The target is a Cro/Cl family transcriptional regulator from Pasteurellaceae.

Target sequence: MTPIEKAIQAVGSQAKLAKALGKKSQFIYRMKKKDGKIATQDISPDKWAEVTGLRKAELFPDYQD

Starting antibody Fv, numbered sequentially along each chain: VH: QVQLQQSGDDLVKPGASVKLSCKASGYTFTSFSMDWIKQRPGQGLEWIGRIIISLNLIYYNEIFKGKATLTVDISSSTAYIQLSSLSSEDSAVYFCARLDRRLRAMDYWGQGTSVTVSS VL: DIQMTQSPASLSASVGETVTITCRTSGDVGIDLAWYQQKQGKSPQLLVYNANNLADGVPSRFSGSGSVTQYTLKISSLQPEDFGNYYCQHSYGVSLTFGGGTKVEIK

Here is the predicted structure of the unmutated complex.
């Protein structure tokens, strides 16, 4: 599963994830269609982890601590 | 020292609602999530839901949607659970517990509040 | 959804014995498993988090182990204060589930 797919599963749906982030559903869709990696330009790694309940290592597997 | 002080026990009529409180002290209230757990007499633990306090973001166990409503009052460092349309199945002890996201576990628990729904 | 089967449902043991409680999961939960102790009439207390880490103040006779779908809580050299109920817990994302519990009684 890609990082964005893990985030969707952790919250229950793409719509729920988008709502929890204060974003439209297309924000999530773009990441799914591109490479499945989570972008941090608009939403911090800490907020992704807080909203999803996942560890940063699960969301950002290509980064060290 | 971290403490979660829950409201006193309640005896309530079927069909009514009840609102239980959980007052936190000894830590920064908005830095943690608060979970609620149900335990019927002689039964196991059942997770009700979580509120991420800093975001006012609420997640429910599906079986408690429509039954439980989680809220917080940040100014008083107090979490609440409201239980609606009470029936005998709702008679239980209700715990609040602080979730530590790094542990993915509840490291501090309130003392529990017993709700008894009269027949 | 991840289902959890905790076994045994109850056991009887003497002070000084070693006991093992098992939690099996329907899918891989990685390190996302915790154990709680609940003495009669009291709130649960965290014993183990992240499968094998002891919580602060928990005696070293408690140990957690396992991975993937099978997890164990071991209590070496049971003490009188160890009798009570034990629960495993897993979480994934924002969801959380408890095992059915194990009652540990004095023989």
């Amino acid at each position: 599963m890609t990082p964005i797919e893990k985030a969707i599963q952790a919250v229950g749906s793409q719509a729920k994830l988008a709502k929890a982030l204060g974003k439209k559903s297309q924000f999530i869709y773009r990441m799914k269609k591109k490479d499945g990696k989570i972008a941090t330009q608009d939403i911090s790694p800490d907020k992704w982890a807080e909203v999803t309940g996942l560890r940063k290592a699960e969301l950002f597997p290509d980064y060290q601590d | 020292q971290v403490q979660l002080q829950q409201s006193g026990d309640d005896l309530v009529k079927p069909g009514a609602s009840v609102k239980l409180s959980c007052k936190a002290s000894g830590y920064t209230f908005t830095s943690f999530s608060m979970d609620w757990i149900k335990q019927r007499p002689g039964q196991g633990l059942e997770w009700i839901g979580r509120i991420i306090i800093s975001l006012n973001l609420i997640y429910y166990n599906e079986i408690f949607k429509g039954k439980a409503t989680l809220t917080v009052d940040i100014s008083s460092s107090t979490a609440y659970i409201q239980l609606s349309s009470l029936s005998s199945e709702d008679s239980a002890v209700y715990f609040c517990a602080r979730l530590d996201r790094r542990l993915r576990a509840m490291d501090y628990w309130g003392q529990g509040t017993s709700v008894t729904v009269s027949s | 959804d991840i289902q959890m089967t905790q076994s045994p449902a109850s056991l009887s043991a003497s002070v000084g014995e070693t006991v093992t409680i098992t939690c099996r999961t329907s899918g891989d939960v990685g390190i996302d498993l915790a154990w709680y102790q609940q003495k009669q009439g009291k709130s649960p207390q965290l014993l183990v988090y992240n499968a094998n880490n002891l919580a602060d103040g928990v005696p070293s006779r408690f140990s957690g182990s396992g991975s993937v779908t099978q997890y164990t809580l071991k209590i070496s050299s049971l003490q009188p204060e160890d009798f009570g109920n034990y629960y495993c817990q897993h979480s994934y994302g924002v969801s959380l589930t408890f095992g059915g519990g194990t009652k540990v009684e004095i023989k």

All structures and outcomes described here are computed predictions rather than measurements.

## Candidate 1

In heavy-chain I52Y+L57I, the original isoleucine rests against target E50 and the leucine against target A20 and V51. The predicted interaction loses strength against the starting design, which remains the current lead. Y52 still meets E50, but I57 reaches only A20, so the lost V51 contact may contribute.

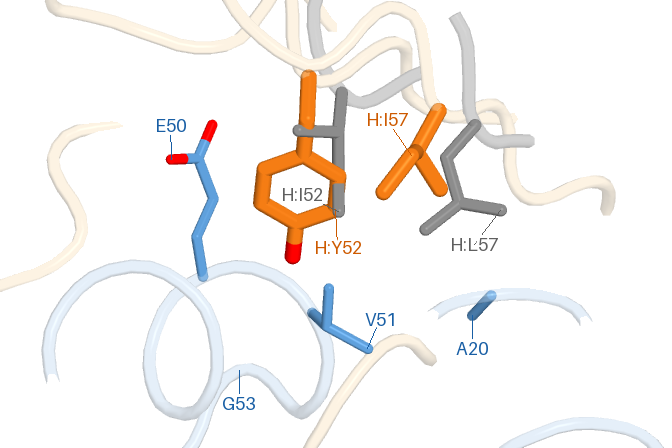
Heavy-chain I52Y+L57I is shown near target A20, E50, V51 and G53, with old side chains gray, new ones orange and target residues blue. Only one of the repeated predictions is pictured each time, with dashes for its possible hydrogen bonds; the text goes by what most predictions agree on, which may be fewer bonds.

## Candidate 2

Heavy-chain N56D alters a residue with no lasting target contact. Its predicted effect on binding is neutral, and it is not retained. The aspartate also finds no partner, which probably explains why its charge matters little.

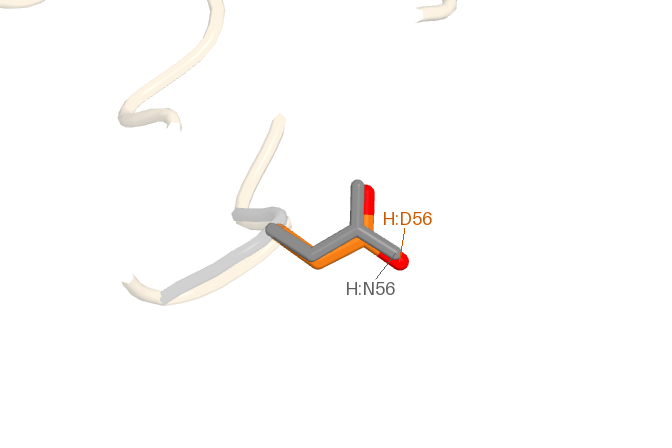
Heavy-chain N56D has no target residue close enough to draw.

## Candidate 3

Light-chain D32S+Y92I replaces an aspartate salt-bridged to target R55, and a tyrosine that hydrogen-bonds to the target K6 backbone and lies against Q9, A10 and L54. The modelled complex seems more loosely bound, and the current lead stands. S32 only grazes R55, and I92 only grazes A10. Losing either the charge pair or the ring's broad contact could be responsible.

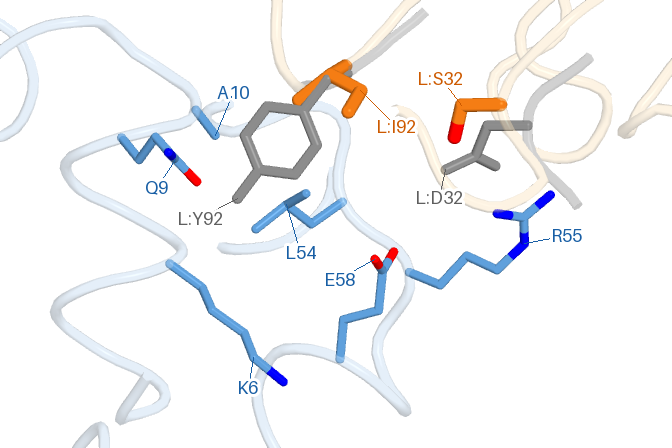
Light-chain D32S+Y92I is shown with target K6, Q9, A10, L54, R55 and E58.

## Candidate 4

Heavy-chain R101S + light-chain Y92V replaces the same tyrosine and an arginine lying against target A49 and E50. The predicted interaction is weaker than the current lead's, and both changes are dropped. Neither new residue holds a contact, suggesting that these side chains are too short to reach the target.

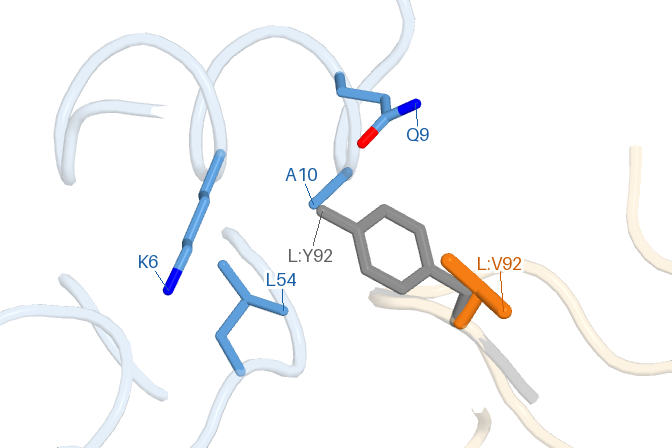
Light-chain Y92V is shown with target K6, Q9, A10 and L54.

## Candidate 5

Heavy-chain R104H + light-chain Y92H again replaces the tyrosine. The outgoing arginine bonds to the target G53 backbone, pairs with E58, and touches L54 and the similarly charged R55. The predicted effect is an improvement, and this variant becomes the current lead.

H104 rests against target R55, while H92 touches target L54 and hydrogen-bonds to E58. A largely neutral histidine plausibly eases repulsion at R55 while the other takes over E58, although their contributions cannot be separated.

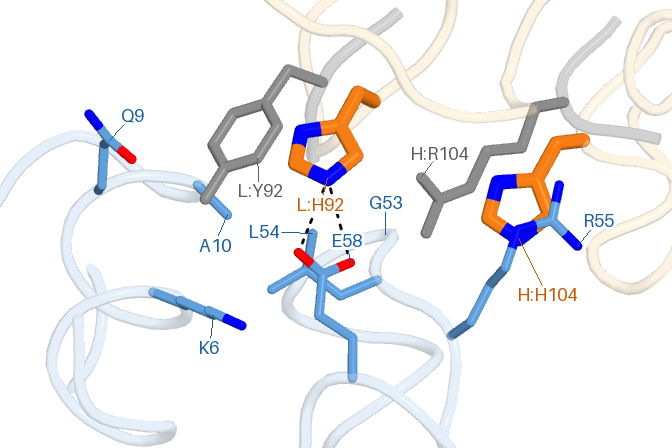
Heavy-chain R104H + light-chain Y92H is shown with target K6, Q9, A10, G53, L54, R55 and E58.

## Candidate 6

Heavy-chain R101S+H104R replaces an arginine now salt-bridged to target E50 and reverts the histidine beside target R55. The modelled complex seems less tightly bound, so neither change is kept. S101 has no stable contact, and R104 regains its bond to the target G53 backbone but returns positive charge to the vicinity of R55. Lost attraction and renewed repulsion may both count.

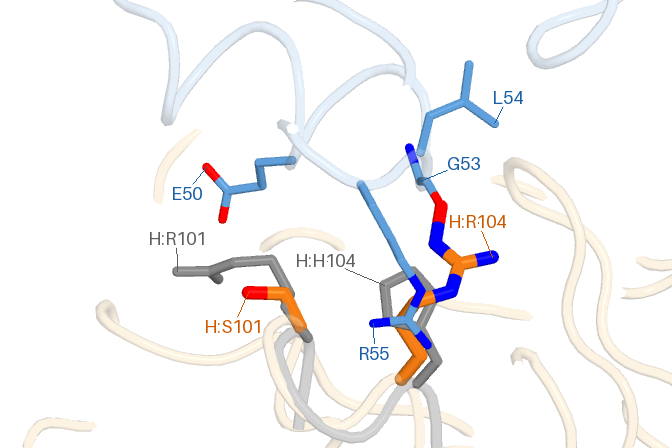
Heavy-chain R101S+H104R is shown with target E50, G53, L54 and R55.

## Candidate 7

In heavy-chain R102S + light-chain G93I, the original arginine brushes target R55, and the glycine lightly touches target A10, T52, G53 and L54. The predicted interaction loses much of its strength, and the current lead stays. I93 meets A10, but light-chain H92 loses target L54 and V94 loses target T52. The added bulk may displace this loop.

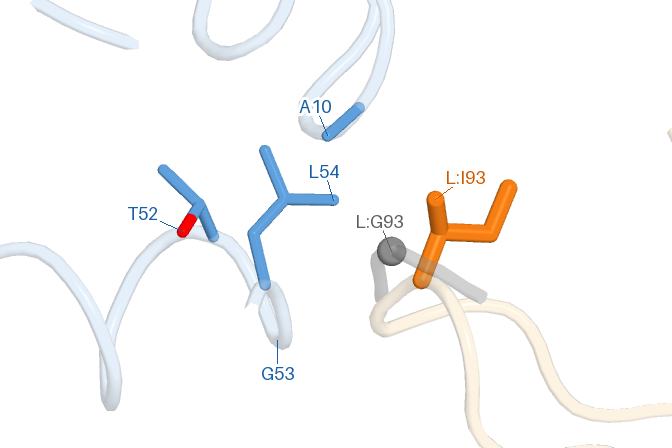
Light-chain G93I is shown with target A10, T52, G53 and L54.

## Candidate 8

Heavy-chain M106L alters a methionine without a persistent target contact. The computed effect is neutral, and methionine stays. Leucine is similarly hydrophobic and likewise does not engage the target, consistent with a position that contributes little directly.

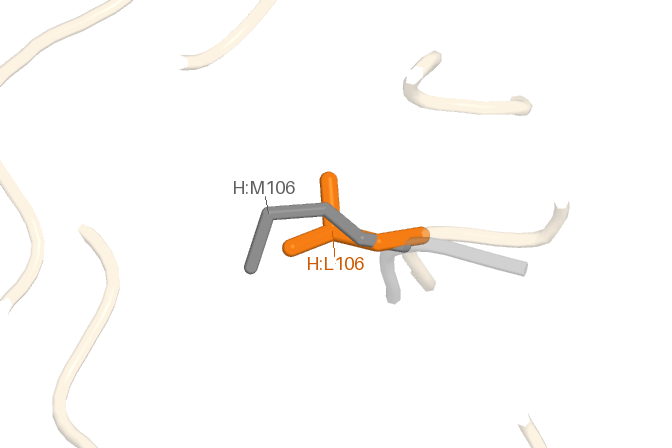
Heavy-chain M106L is shown with no target residue near enough to include.

## Candidate 9

Heavy-chain S54R+L55Y replaces a serine hydrogen-bonded to target E50 and a leucine touching target K47 and E50. The modelled complex seems more tightly bound, and both changes enter the current lead. R54 forms a salt bridge with E50, while Y55 keeps the leucine's contacts and adds target V51. Charge pairing, the broader ring or both could explain the gain.

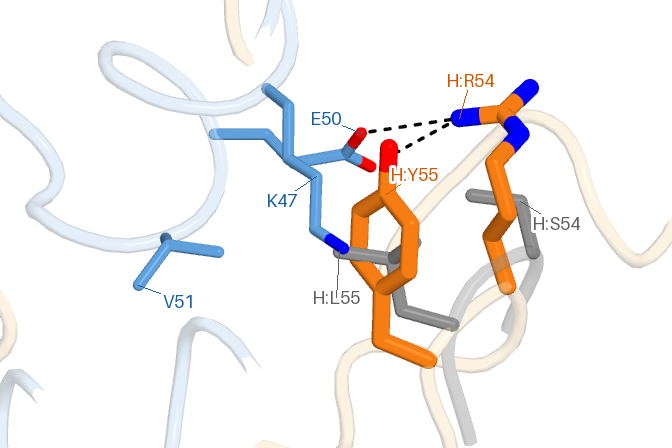
Heavy-chain S54R+L55Y is shown with target K47, E50 and V51.

## Candidate 10

Heavy-chain L103I alters a leucine that just reaches target R55. The predicted interaction keeps about the strength of the current lead, and the change is not adopted. Isoleucine is equally peripheral. The heavy-chain R102 backbone gains a hydrogen bond to target R55, and H104 meets target L54, without evident benefit.

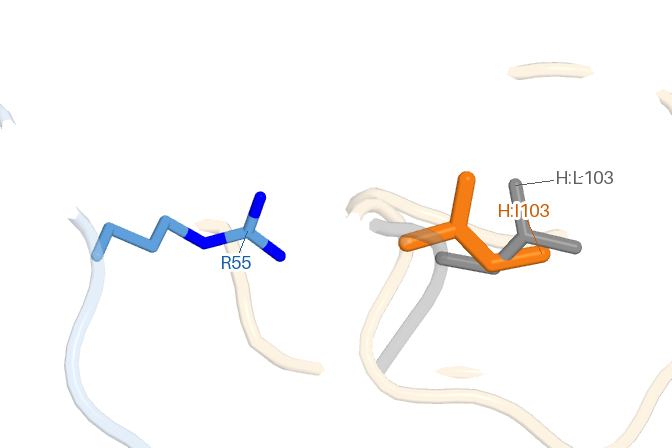
Heavy-chain L103I is shown with target R55.

## Candidate 11

Heavy-chain I52M + light-chain G93R replaces an isoleucine against target E50 and a glycine whose backbone now hydrogen-bonds to that of target G53. The effect is a large reduction in predicted binding, and the pair is discarded.

M52 adds target V51, while R93 keeps the backbone bond, hydrogen-bonds to target Q9 and touches A10. Light-chain V94 loses target V11. With so much gained, the contacts explain the decline poorly, though the loop may be strained without glycine.

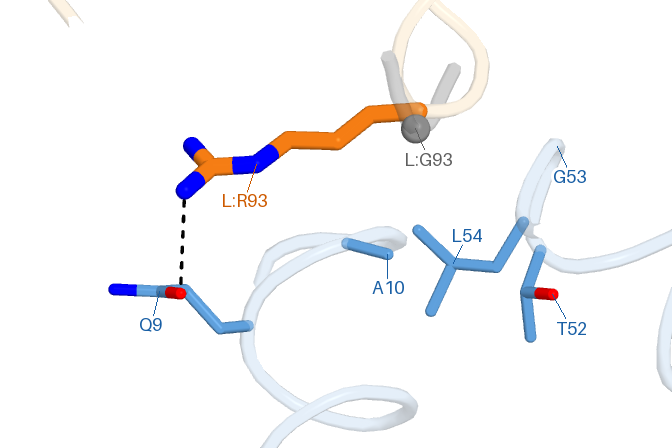
Light-chain G93R is shown with target Q9, A10, T52, G53 and L54.

## Candidate 12

Light-chain G93K alone replaces the glycine bonded to target G53. The modelled complex seems far more loosely bound, and glycine is retained. K93 touches target A10 but lacks the backbone bond, while light-chain H92 loses its bond to target E58 and V94 loses target V11. This isolates position 93 and, together with the isoleucine and arginine variants, suggests that the loop needs glycine's small size or backbone freedom.

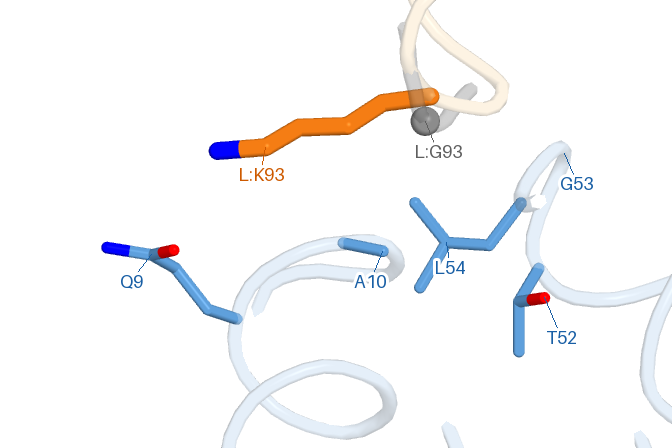
Light-chain G93K is shown with target Q9, A10, T52, G53 and L54.

## Candidate 13

Heavy-chain L57R + light-chain N50L replaces a leucine against target A20 and V51 and an asparagine hydrogen-bonded to target R55. The predicted interaction weakens greatly, leaving the current lead in place.

R57 keeps A20 but loses V51 and approaches the positive target K19, while L50 holds no contact. Light-chain D32 also loses its salt bridge to R55, and H92 loses target L54 and E58. Charge on a nonpolar patch and disrupted bonding around R55 are both plausible causes.

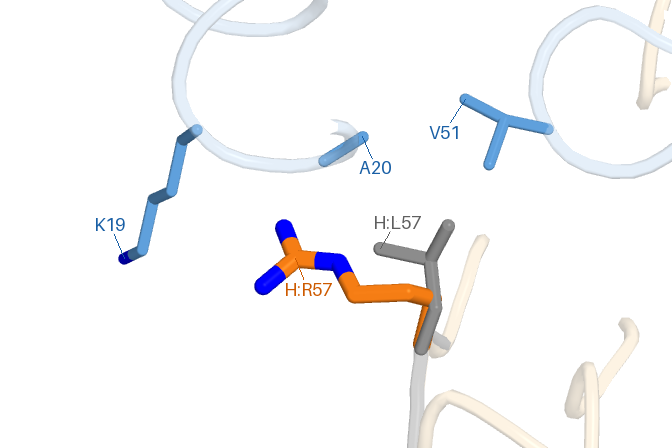
Heavy-chain L57R is shown with target K19, A20 and V51.

## Candidate 14

Heavy-chain L103F + light-chain I31L alters two neighbours of target R55, the first grazing it and the second resting against it. The predicted effect is neutral, and neither is carried forward. Both contacts persist as before, suggesting some tolerance for different hydrophobic shapes.

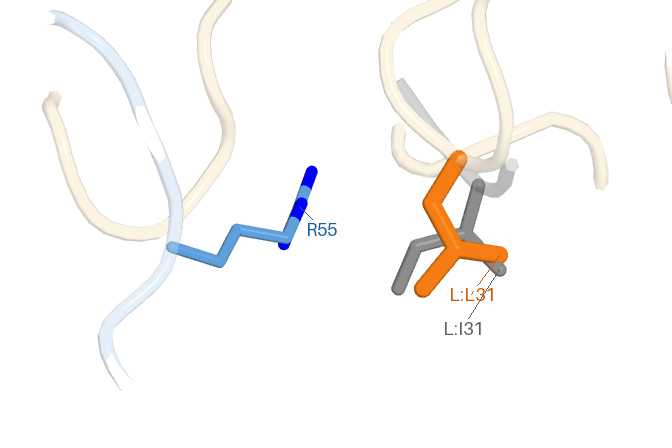
Light-chain I31L is shown with target R55.

## Candidate 15

Light-chain S91T adds a methyl group to a serine that lightly touches target G53. The modelled complex seems more tightly bound, and the change is kept. T91 still only brushes G53. Light-chain D32 now also lies against target R55, but heavy-chain R54 loses its salt bridge to target E50 and light-chain H92 its bond to target E58. These contacts do not clearly explain the gain.

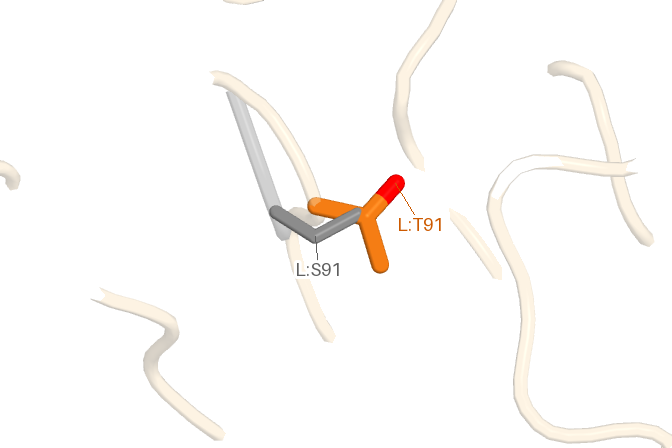
Light-chain S91T has no target residue close enough to draw.

## The final design and what the predictions favor

The best design carries heavy-chain S54R+L55Y+R104H and light-chain S91T+Y92H. Its interface is modelled with confidence, and its predicted binding is far better than that of the starting design.

Final sequence: VH: QVQLQQSGDDLVKPGASVKLSCKASGYTFTSFSMDWIKQRPGQGLEWIGRIIIRYNLIYYNEIFKGKATLTVDISSSTAYIQLSSLSSEDSAVYFCARLDRRLHAMDYWGQGTSVTVSS VL: DIQMTQSPASLSASVGETVTITCRTSGDVGIDLAWYQQKQGKSPQLLVYNANNLADGVPSRFSGSGSVTQYTLKISSLQPEDFGNYYCQHTHGVSLTFGGGTKVEIK

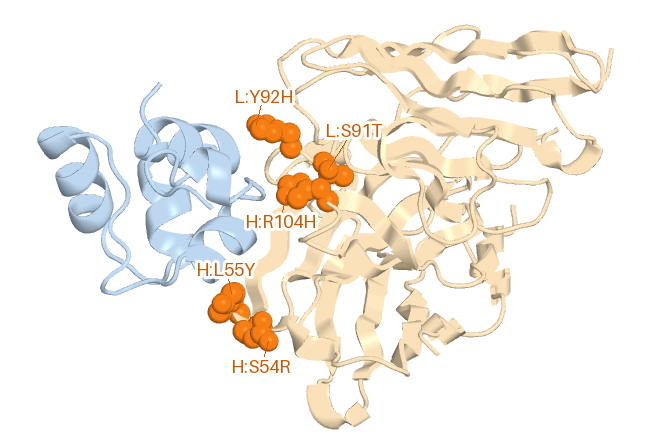
The final complex shows the target in pale blue and the binder in pale orange, with side chains that differ from the start as orange spheres.

Around target R55, the predictions favor an acidic light-chain D32, a hydrogen-bonding light-chain N50 and a hydrophobic residue at light-chain 31. Histidines at heavy-chain 104 and light-chain 92, favored as a pair, cover target R55 and L54. Along target K47, E50 and V51, the interface rests on the heavy chain: aliphatic I52 and L57, aromatic Y55 (introduced with R54), the long R101, and Y59 bonding to the target backbone. On the light chain, threonine is preferred to serine at 91, G93 bonds to the target G53 backbone, and nonpolar V94 meets target V11 and T52.

The predictions argue most clearly against a bulky side chain at light-chain 93. With less certainty, because the changes come in pairs, they also disfavor aliphatic residues at light-chain 92, serine at heavy-chain 101, arginine at heavy-chain 57 or 104, and removal of the polar partners of target R55.